The binder covers a helical stretch near the target's amino terminus and the loops around it, a surface that mixes aromatic and charged side chains. The target is a Phage-Barnase-EndoU-ColicinE5/D-RelE like nuclease 2 domain-containing protein from the Microgenomates group, possibly just one domain of it, and the binder is an antibody Fv. All structures and binding effects here are computed, and none has been measured.

Target: MLLAKVISKNKVTIRLTHERWYHISSSHLEIDPDDYKSVMNTVANPDIILKGDQGELLAVRKKAGKKVWIVVPYKELGKVDGFVLTAYLTTDSSWLFKKEIIWNRE

Starting design: VH: DVKLVESGGGLVKLGGSLKLSCAASGFTSKYYFESWVRQTPEKRLELVATIFYLKNATYHPDTMKGRFTISRDNAKNTLYLQMSSLKSEDTALYYCARDYVRGPMALDYWGQGTTLTVSS VL: DVVMTQTPLSLPVSLGDPASISCRSSQSSDPYDGVTYLHWYLQKPGQSPKLLIYKVSNRYSGVPDKFSGSGSGTDFTLKISRVEAEDQGVYFCSQMLNSLITFGGGTKLEIK

Co-folded model of the target and the binder:
């Protein structure tokens, strides 16, 4: 029972549930409540993936023509399952890009 | 005032069909989900079906899959439950209930319910 | 499927005494942001269920502060600090997990 799912760069299915999306849209008012596709596209087609401080992965994508980044923390539970933890927008990339790089676009 | 009003309950024979309605008024947000929840004679609460505002996605517990269909007429602000192949265990008080995005994310609005009785 | 188990099923309480109701889920959520969609409802005789506590510990609007919720993982508790006659009814827990809502079996609270 899922709102959406995508395949990560590690070939893992990443799920988004309705309750997780409601959390995101309630906690991050900058995220449009009916635009979950931008969040899931960031997981599927990131510009960079960073390592988070608590073992999560951070999918990051820059919005075209803007100094705004979409950041989507997510987890992979082995090779077959994973899920979106949260999502937010940021304009301050300096602290973000100090984190360890797991993957980047060539 | 926000209000949910169920209707369409009644007495139906085993194997019969019935359509329940829930009229909503006073709600201003388009970002919600609506559920049919039934209360059995033993007073247990069971989810029957949910419809989410995103893409009219619907969810059913496996035990009700294929017999019950949830739908919504947005112009009339009315939720429906089409029930078929009714069994004695479907006898219950049927509530509609709503929650919305950026609220408590719990069923904070309930109607008063409409009773379905399935007889042999 | 998620199973929600409430204990006790029947709770006779003397007027003015505290009460405690337990709810256990067969599955835990992963609360990265500390959010678990575990809720408590009260259904008074002849009424629809009404939201009491949402997301484990938040009182819904108009709910007296004698009601409190707590818990984590799979184990959750509703406490009533001082029971009054108006608190009688059936208490239900529920959890939204994997886009489904599951209710506990209910706890009937009565003044003895």
């Amino acid at each position: 029972m899922l709102l959406a799912k995508v395949i990560s760069k590690n070939k893992v299915t990443i799920r988004l549930t309705h309750e997780r999306w409601y959390h995101i849209s309630s906690s991050h008012l900058e995220i449009d409540p009916d635009d979950y596709k931008s969040v899931m596209n960031t997981v599927a087609n990131p510009d960079i993936i960073l390592k988070g401080d608590q073992g999560e992965l951070l999918a990051v994508r820059k919005k075209a023509g803007k100094k705004v980044w979409i950041v989507v923390p997510y987890k992979e539970l082995g090779k077959v399952d994973g899920f979106v933890l949260t999502a937010y927008l940021t304009t301050d990339s300096s602290w973000l890009f100090k984190k360890e790089i797991i993957w980047n676009r060539e | 005032d926000v209000k949910l009003v169920e209707s369409g309950g009644g007495l139906v024979k085993l194997g019969g069909s019935l359509k329940l309605s829930c009229a909503a008024s006073g709600f201003t947000s388009k970002y919600y989900f609506e559920s049919w929840v039934r209360q059995t004679p033993e007073k247990r609460l069971e989810l029957v079906a949910t419809i989410f505002y995103l893409k009219n996605a619907t969810y059913h517990p496996d035990t009700m899959k294929g017999r019950f269909t949830i739908s919504r007429d947005n112009a009339k602000n009315t939720l429906y439950l089409q029930m078929s192949s009714l069994k004695s265990e479907d006898t219950a008080l049927y509530y509609c209930a709503r929650d919305y995005v950026r609220g408590p994310m719990a069923l904070d609005y309930w109607g008063q319910g409409t009773t379905l009785t399935v007889s042999s | 499927d998620v199973v929600m188990t409430q204990t006790p099923l029947s709770l006779p309480v003397s007027l003015g005494d505290p009460a405690s109701i337990s709810c256990r889920s067969s599955q835990s959520s992963d609360p990265y942001d500390g959010v678990t969609y575990l809720h408590w409802y009260l259904q008074k005789p002849g009424q629809s269920p009404k939201l009491l506590i949402y997301k484990v510990s938040n009182r819904y609007s108009g709910v007296p502060d004698k009601f409190s919720g707590s818990g984590s993982g799979t184990d959750f508790t509703l406490k009533i600090s001082r029971v009054e006659a108006e608190d009688q009814g059936v208490y239900f827990c529920s959890q939204m997990l994997n886009s489904l809502i599951t209710f506990g079996g209910g706890t009937k609270l009565e003044i003895k």

Numbering runs sequentially along each chain. Binder residues are marked heavy or light, and unmarked residues belong to the target.

## Candidate 1

Heavy K55, in CDR-H2, grazes Y36. What does heavy K55->Y do?

Prediction: The candidate ranks far worse than the start and has no reliable pose. A rigid ring may fit poorly where a flexible lysine sits, but there are no contacts to check this against.

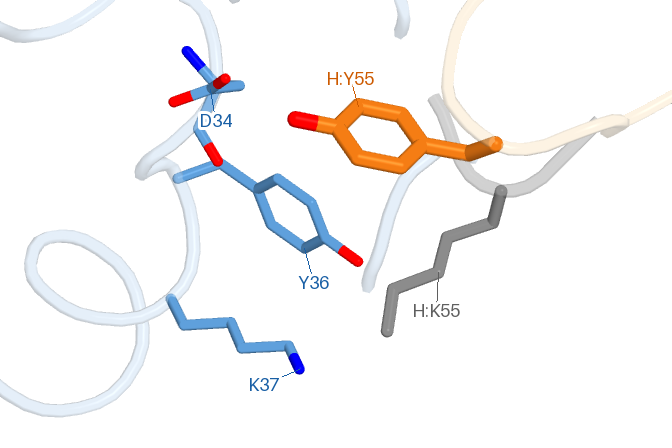
Heavy K55->Y overlaid on the starting pose near D34, Y36 and K37, with the old side chain gray, the new one orange and target residues blue. Dashes in these pictures mark polar contacts in a single prediction; only those that persist from model to model count as bonds in the text.

## Candidate 2

Heavy Y31, in CDR-H1, rests against P33 and D34. How does heavy Y31->W fare?

Prediction: It ranks better and becomes the running best. The tryptophan makes no lasting target contact. However, heavy Y53 gains a hydrogen bond to D34, heavy K55 settles against Y36, and the heavy Y100 backbone bonds to Y22. The benefit is probably indirect, through the seating of nearby loops.

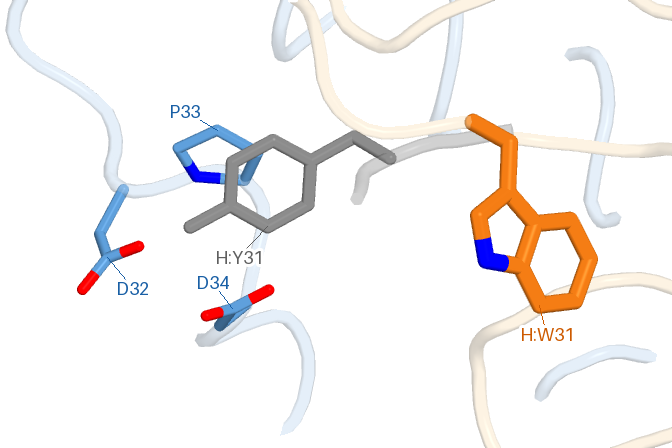
Heavy Y31->W with D32, P33 and D34.

## Candidate 3

Light D33, in CDR-L1, lies against R20, forming a salt bridge and a backbone hydrogen bond. What follows from light D33->L?

Prediction: The modelled interaction gets stronger, making this the running best. Leucine keeps the backbone bond and covers E19 and R20, while the light Y32 backbone also bonds to R20. Nonpolar contact with the stems of these side chains, and removal of a negative charge near E19, may outweigh losing this salt bridge and another between light D30 and R15.

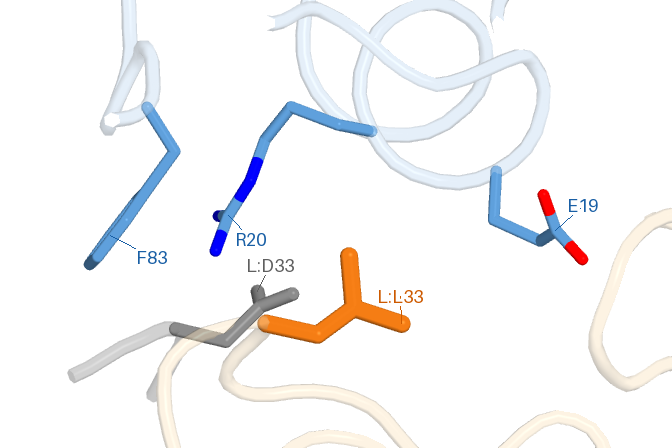
Light D33->L with E19, R20 and F83.

## Candidate 4

Light N98, in CDR-L3, hydrogen-bonds to E19 through its backbone. What is the effect of light N98->W?

Prediction: The replacement is expected to reduce affinity. Tryptophan keeps that bond and reaches M1 and T17, but heavy Y100 loses its bond to Y22. The ring may shift the binder enough to cost more than it adds.

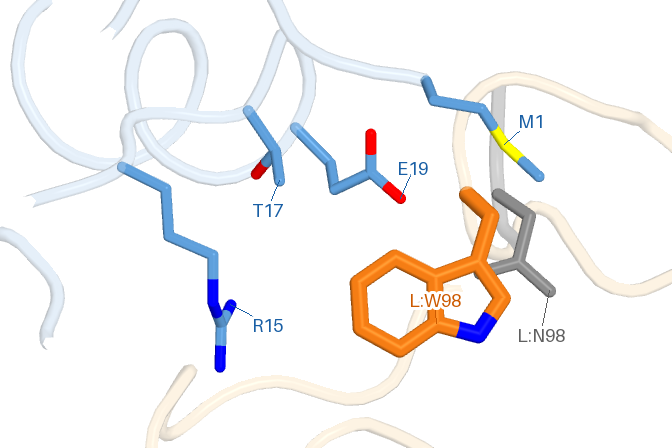
Light N98->W with M1, R15, T17 and E19.

## Candidate 5

Heavy K55 now contacts L3 and Y36 and bonds to the L3 backbone, while light L33 covers E19 and R20. What happens with heavy K55->Y + light L33->D?

Prediction: This is expected to be a much weaker binder, with no dependable pose. Each replacement goes against an earlier result, and their shares cannot be separated here.

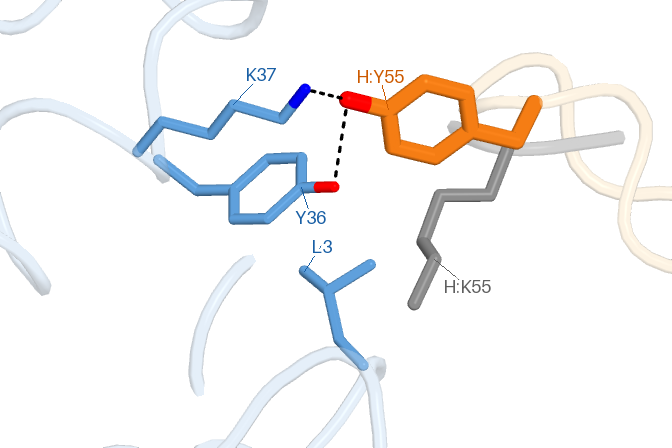
Heavy K55->Y with L3, Y36 and K37.

## Candidate 6

Heavy P104, in CDR-H3, only brushes Y22. How does heavy P104->K compare?

Prediction: It ranks worse. The new residue's backbone bonds to Y22 and salt bridges appear elsewhere, but heavy Y53 loses its bonds to P33 and D34, and heavy L54 leaves W21. Proline may matter mainly for holding the loop's shape.

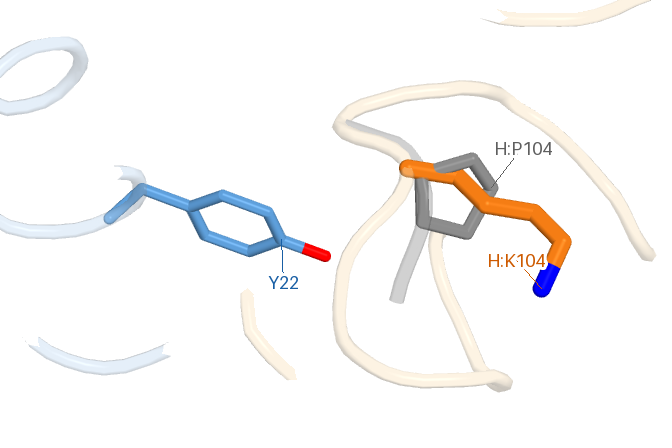
Heavy P104->K with Y22.

## Candidate 7

Heavy K55 lies against L3 and Y36, and heavy D99, in CDR-H3, hydrogen-bonds to Y22. What comes of heavy K55->G + heavy D99->M?

Prediction: The pair is predicted to be strongly deleterious, and the model finds no convincing pose. Glycine offers no side chain to pack, and methionine is a poor hydrogen-bond partner, so either could be responsible.

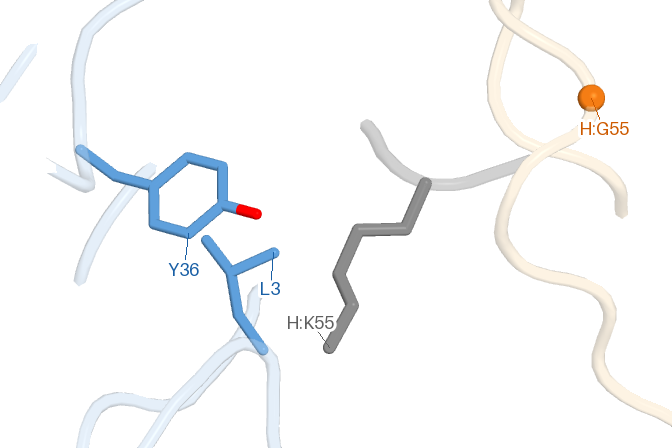
Heavy K55->G overlaid on the earlier pose near L3 and Y36.

## Candidate 8

Heavy G103, in CDR-H3, bonds to Y22 through its backbone. What does heavy G103->K change?

Prediction: The modelled interaction gets much weaker. That bond survives and a few contacts form elsewhere, but heavy Y100 lets go of Y22, and heavy Y53 of P33 and D34. The loop probably needs glycine's small size or unusual backbone angles to fit here.

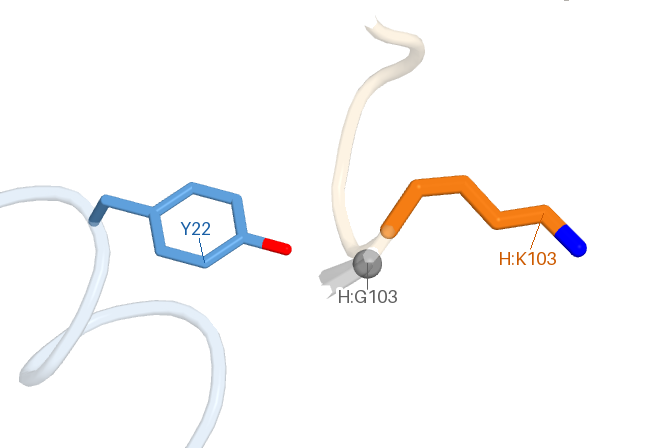
Heavy G103->K with Y22.

## Candidate 9

Light S99, in CDR-L3, makes a backbone hydrogen bond to E19. Where does light S99->M rank?

Prediction: It ranks worse than the running best. Methionine lies against H18 and E19, but the backbone bond disappears. Heavy Y53 trades its bond to D34 for one to W21, and heavy Y100 loses Y22, suggesting that the longer side chain displaces the binder.

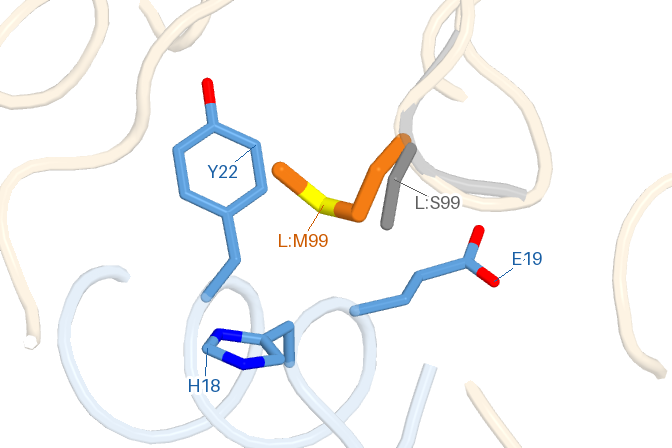
Light S99->M with H18, E19 and Y22, the earlier binder overlaid on the new pose.

## Candidate 10

Heavy P104 skims Y22, and light L33 contacts E19 and R20. What results from heavy P104->G + light L33->D?

Prediction: Together they are expected to reduce affinity sharply, leaving no trustworthy pose. Earlier designs dock with this aspartate, so a loosened CDR-H3 plausibly contributes, although the glycine is not tested alone.

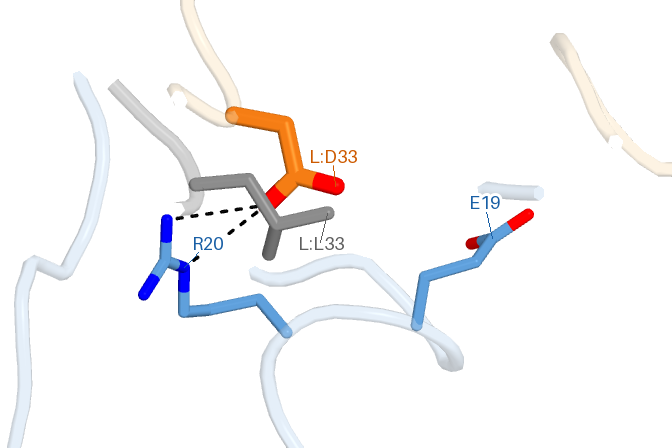
Light L33->D with E19 and R20.

## Candidate 11

Light S99 still holds E19 through its backbone. How does light S99->Q perform?

Prediction: A weaker binder is expected. Glutamine keeps the backbone bond, adds a side-chain bond to E19, and touches H18 and E19. These contacts do not explain the decline, though the methionine result also suggests that space here suits a short side chain.

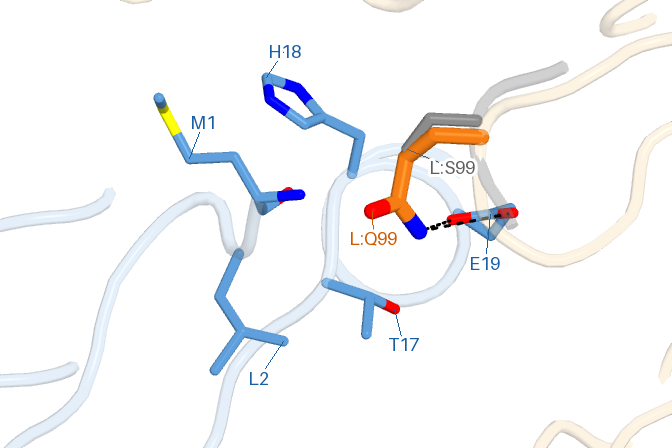
Light S99->Q with M1, T17, H18 and E19.

## Candidate 12

Heavy M105, in CDR-H3, contacts E19 and Y22 and bonds to Y22 through its backbone. Light S29, in CDR-L1, has no persistent target contact. What does heavy M105->A + light S29->Q do?

Prediction: The pair is predicted to be beneficial and is carried into the running best. Alanine keeps the bond and the contact with Y22, while glutamine stays clear of the target. Heavy Y32 gains a bond to the Y22 backbone, heavy F52 meets M1, and heavy A57 meets H18 as heavy Y59 leaves it. Less bulk may let the helix settle differently, but neither replacement can be credited alone.

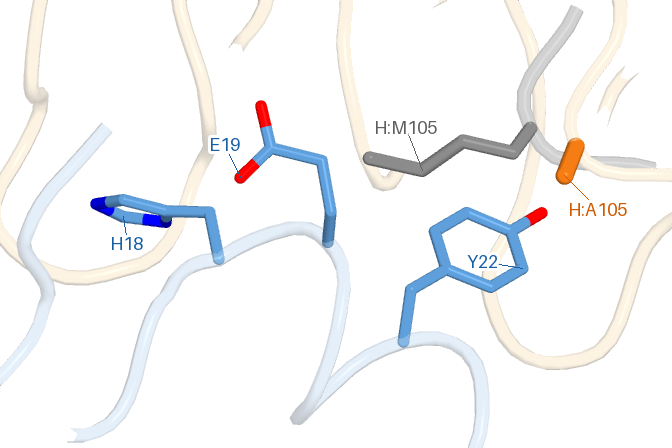
Heavy M105->A with H18, E19 and Y22.

## Candidate 13

Heavy K30, in CDR-H1, just reaches D34, and heavy V101, in CDR-H3, rests on P33. How does heavy K30->R + heavy V101->M fare?

Prediction: This candidate ranks far worse. Arginine forms a salt bridge with D34 and methionine stays on P33, but heavy Y53 loses its bonds to P33 and D34, and heavy Y32 its bond to Y22. Either larger side chain might crowd this loop of the target.

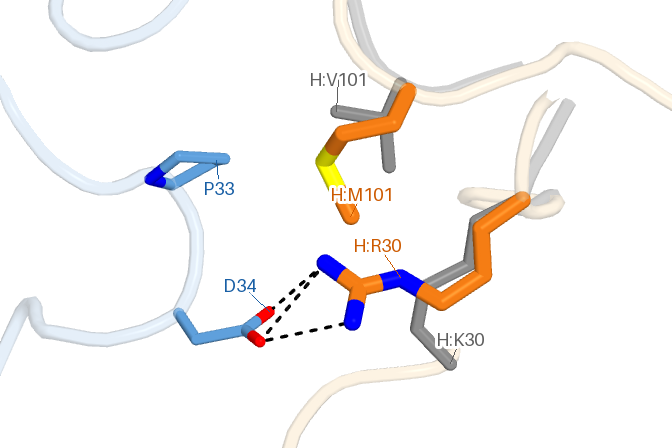
Heavy K30->R + heavy V101->M with P33 and D34.

## Candidate 14

Heavy K55 contacts L3 and bonds to its backbone, while heavy A57, also in CDR-H2, touches M1 and H18. What follows from heavy K55->E + heavy A57->G?

Prediction: The modelled interaction gets weaker. Glutamate lies against L3 and Y36, bonds to Y36 and forms a salt bridge with K37, but lacks the bond to the L3 backbone. Glycine hardly reaches M1 or H18. Either loss could outweigh the new polar contacts.

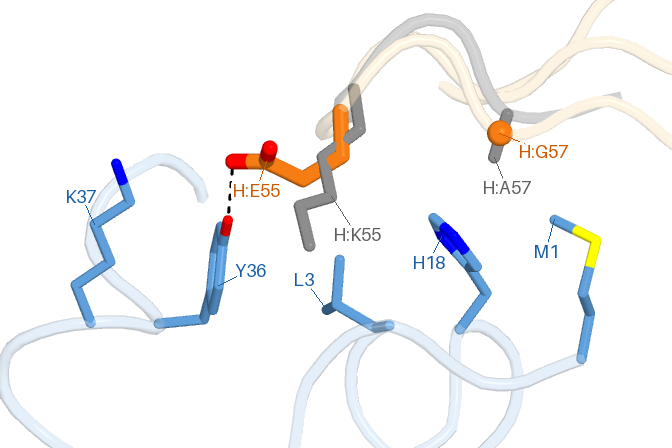
Heavy K55->E + heavy A57->G with M1, L3, H18, Y36 and K37.

## Candidate 15

Heavy V101 sits against P33. What does heavy V101->M do by itself?

Prediction: It is predicted to be strongly deleterious. Methionine still touches P33, but heavy Y32 and heavy Y53 lose their bonds to the Y22 and P33 backbones, and heavy A57 leaves H18. Compact valine probably allows a closer fit. This replacement could account for candidate 13 without the arginine.

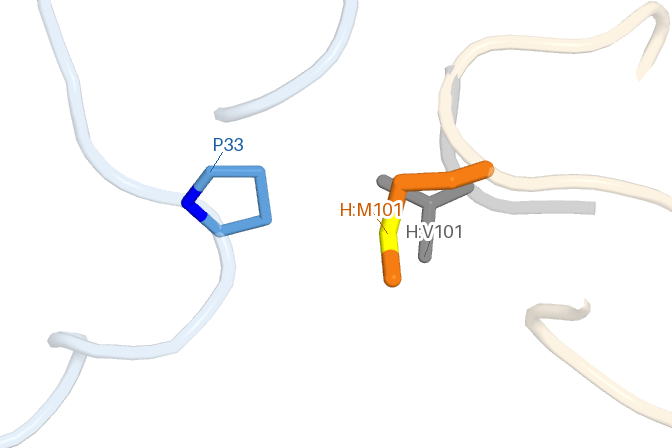
Heavy V101->M with P33.

## Candidate 16

Heavy V101 contacts P33, and the heavy G103 backbone bonds to Y22. What happens with heavy V101->M + heavy G103->K?

Prediction: A much weaker binder is expected, and its pose is unresolved. Each replacement ranks far worse alone, and the added bulk probably keeps CDR-H3 from seating.

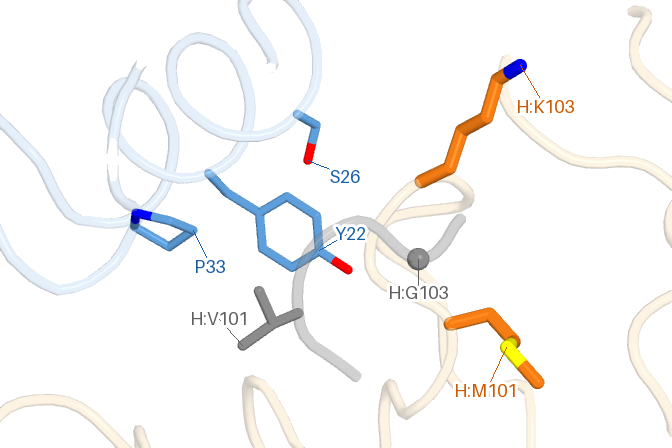
Heavy V101->M + heavy G103->K overlaid on the earlier pose near Y22, S26 and P33.

## Candidate 17

Heavy Y100, in CDR-H3, bonds to Y22 through its backbone. How does heavy Y100->W compare?

Prediction: It ranks worse. The bond remains, and the contacts offer no explanation.

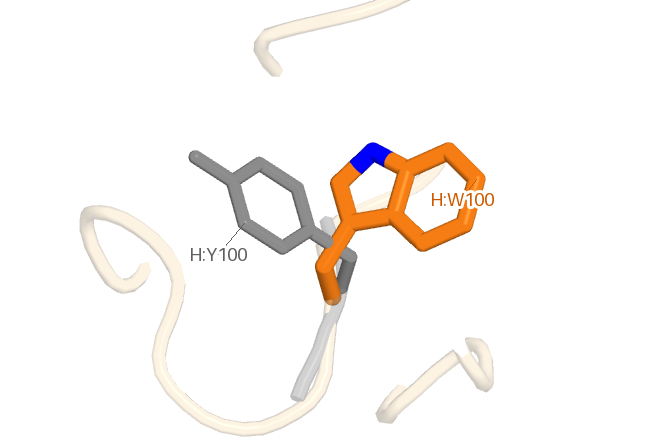
Heavy Y100->W, with no target residue near enough to draw.

## Candidate 18

Light L33 lies against R20 and bonds to it through its backbone. What is the effect of light L33->F?

Prediction: The replacement is expected to reduce affinity. Phenylalanine keeps both interactions and reaches F83, but light Y32 loses its bond to R20 and its contacts with K75 and L85. The ring seems to displace its neighbor, so leucine may be the better size.

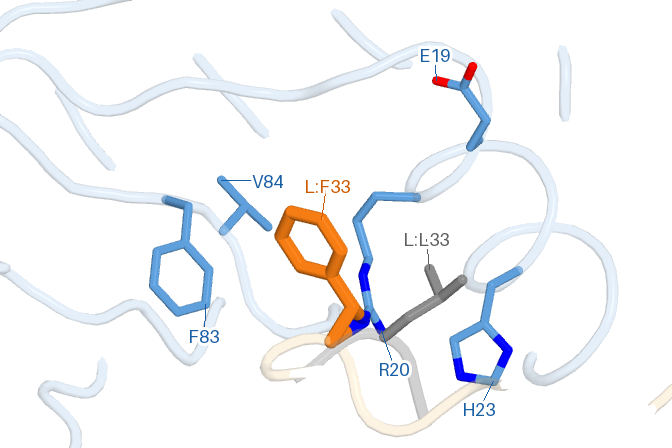
Light L33->F with E19, R20, H23 and F83.

## The design and its target

The overall best is candidate 12, which carries heavy Y31->W + heavy M105->A + light S29->Q + light D33->L. It ranks far better than the start, and its predicted interface is moderately confident.

Final design: VH: DVKLVESGGGLVKLGGSLKLSCAASGFTSKWYFESWVRQTPEKRLELVATIFYLKNATYHPDTMKGRFTISRDNAKNTLYLQMSSLKSEDTALYYCARDYVRGPAALDYWGQGTTLTVSS VL: DVVMTQTPLSLPVSLGDPASISCRSSQSQDPYLGVTYLHWYLQKPGQSPKLLIYKVSNRYSGVPDKFSGSGSGTDFTLKISRVEAEDQGVYFCSQMLNSLITFGGGTKLEIK

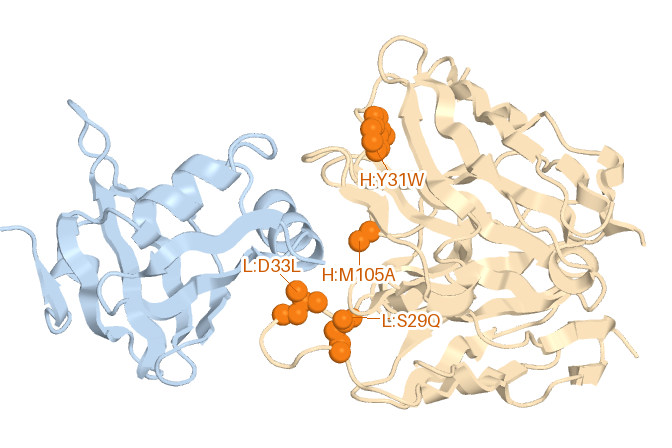
The whole final complex, with the target pale blue, the binder pale orange and the side chains that differ from the start as orange spheres.

The predictions favor a binder organized around Y22. Heavy Y32 and heavy F33 supply aromatic contact, heavy D99 a side-chain hydrogen bond, and heavy Y100, heavy G103 and heavy A105 backbone bonds. CDR-H3 does best with compact heavy V101 against P33, glycine at heavy 103 and proline at heavy 104. Heavy R102, never varied, bonds to the backbones of S25, L29 and I31.

On one flank, heavy F52, heavy L54 and heavy A57 offer nonpolar surface to M1, L3, H18, W21 and Y36, and heavy K55 bonds to the L3 backbone. Heavy Y53 bonds to P33 and D34, a hold that several lower-ranking candidates lose. Tryptophan is favored at heavy 31, apparently for an indirect effect.

On the other flank, the predictions favor medium-sized, nonpolar light L33 against R20, with room for light Y32 to reach K75, F83 and L85, and small, polar light S99 beside E19. They disfavor tyrosine at heavy 55, larger side chains at heavy 100, 101, 103 and 104 or light 98 and 99, and new salt bridges that come at the cost of existing hydrogen bonds.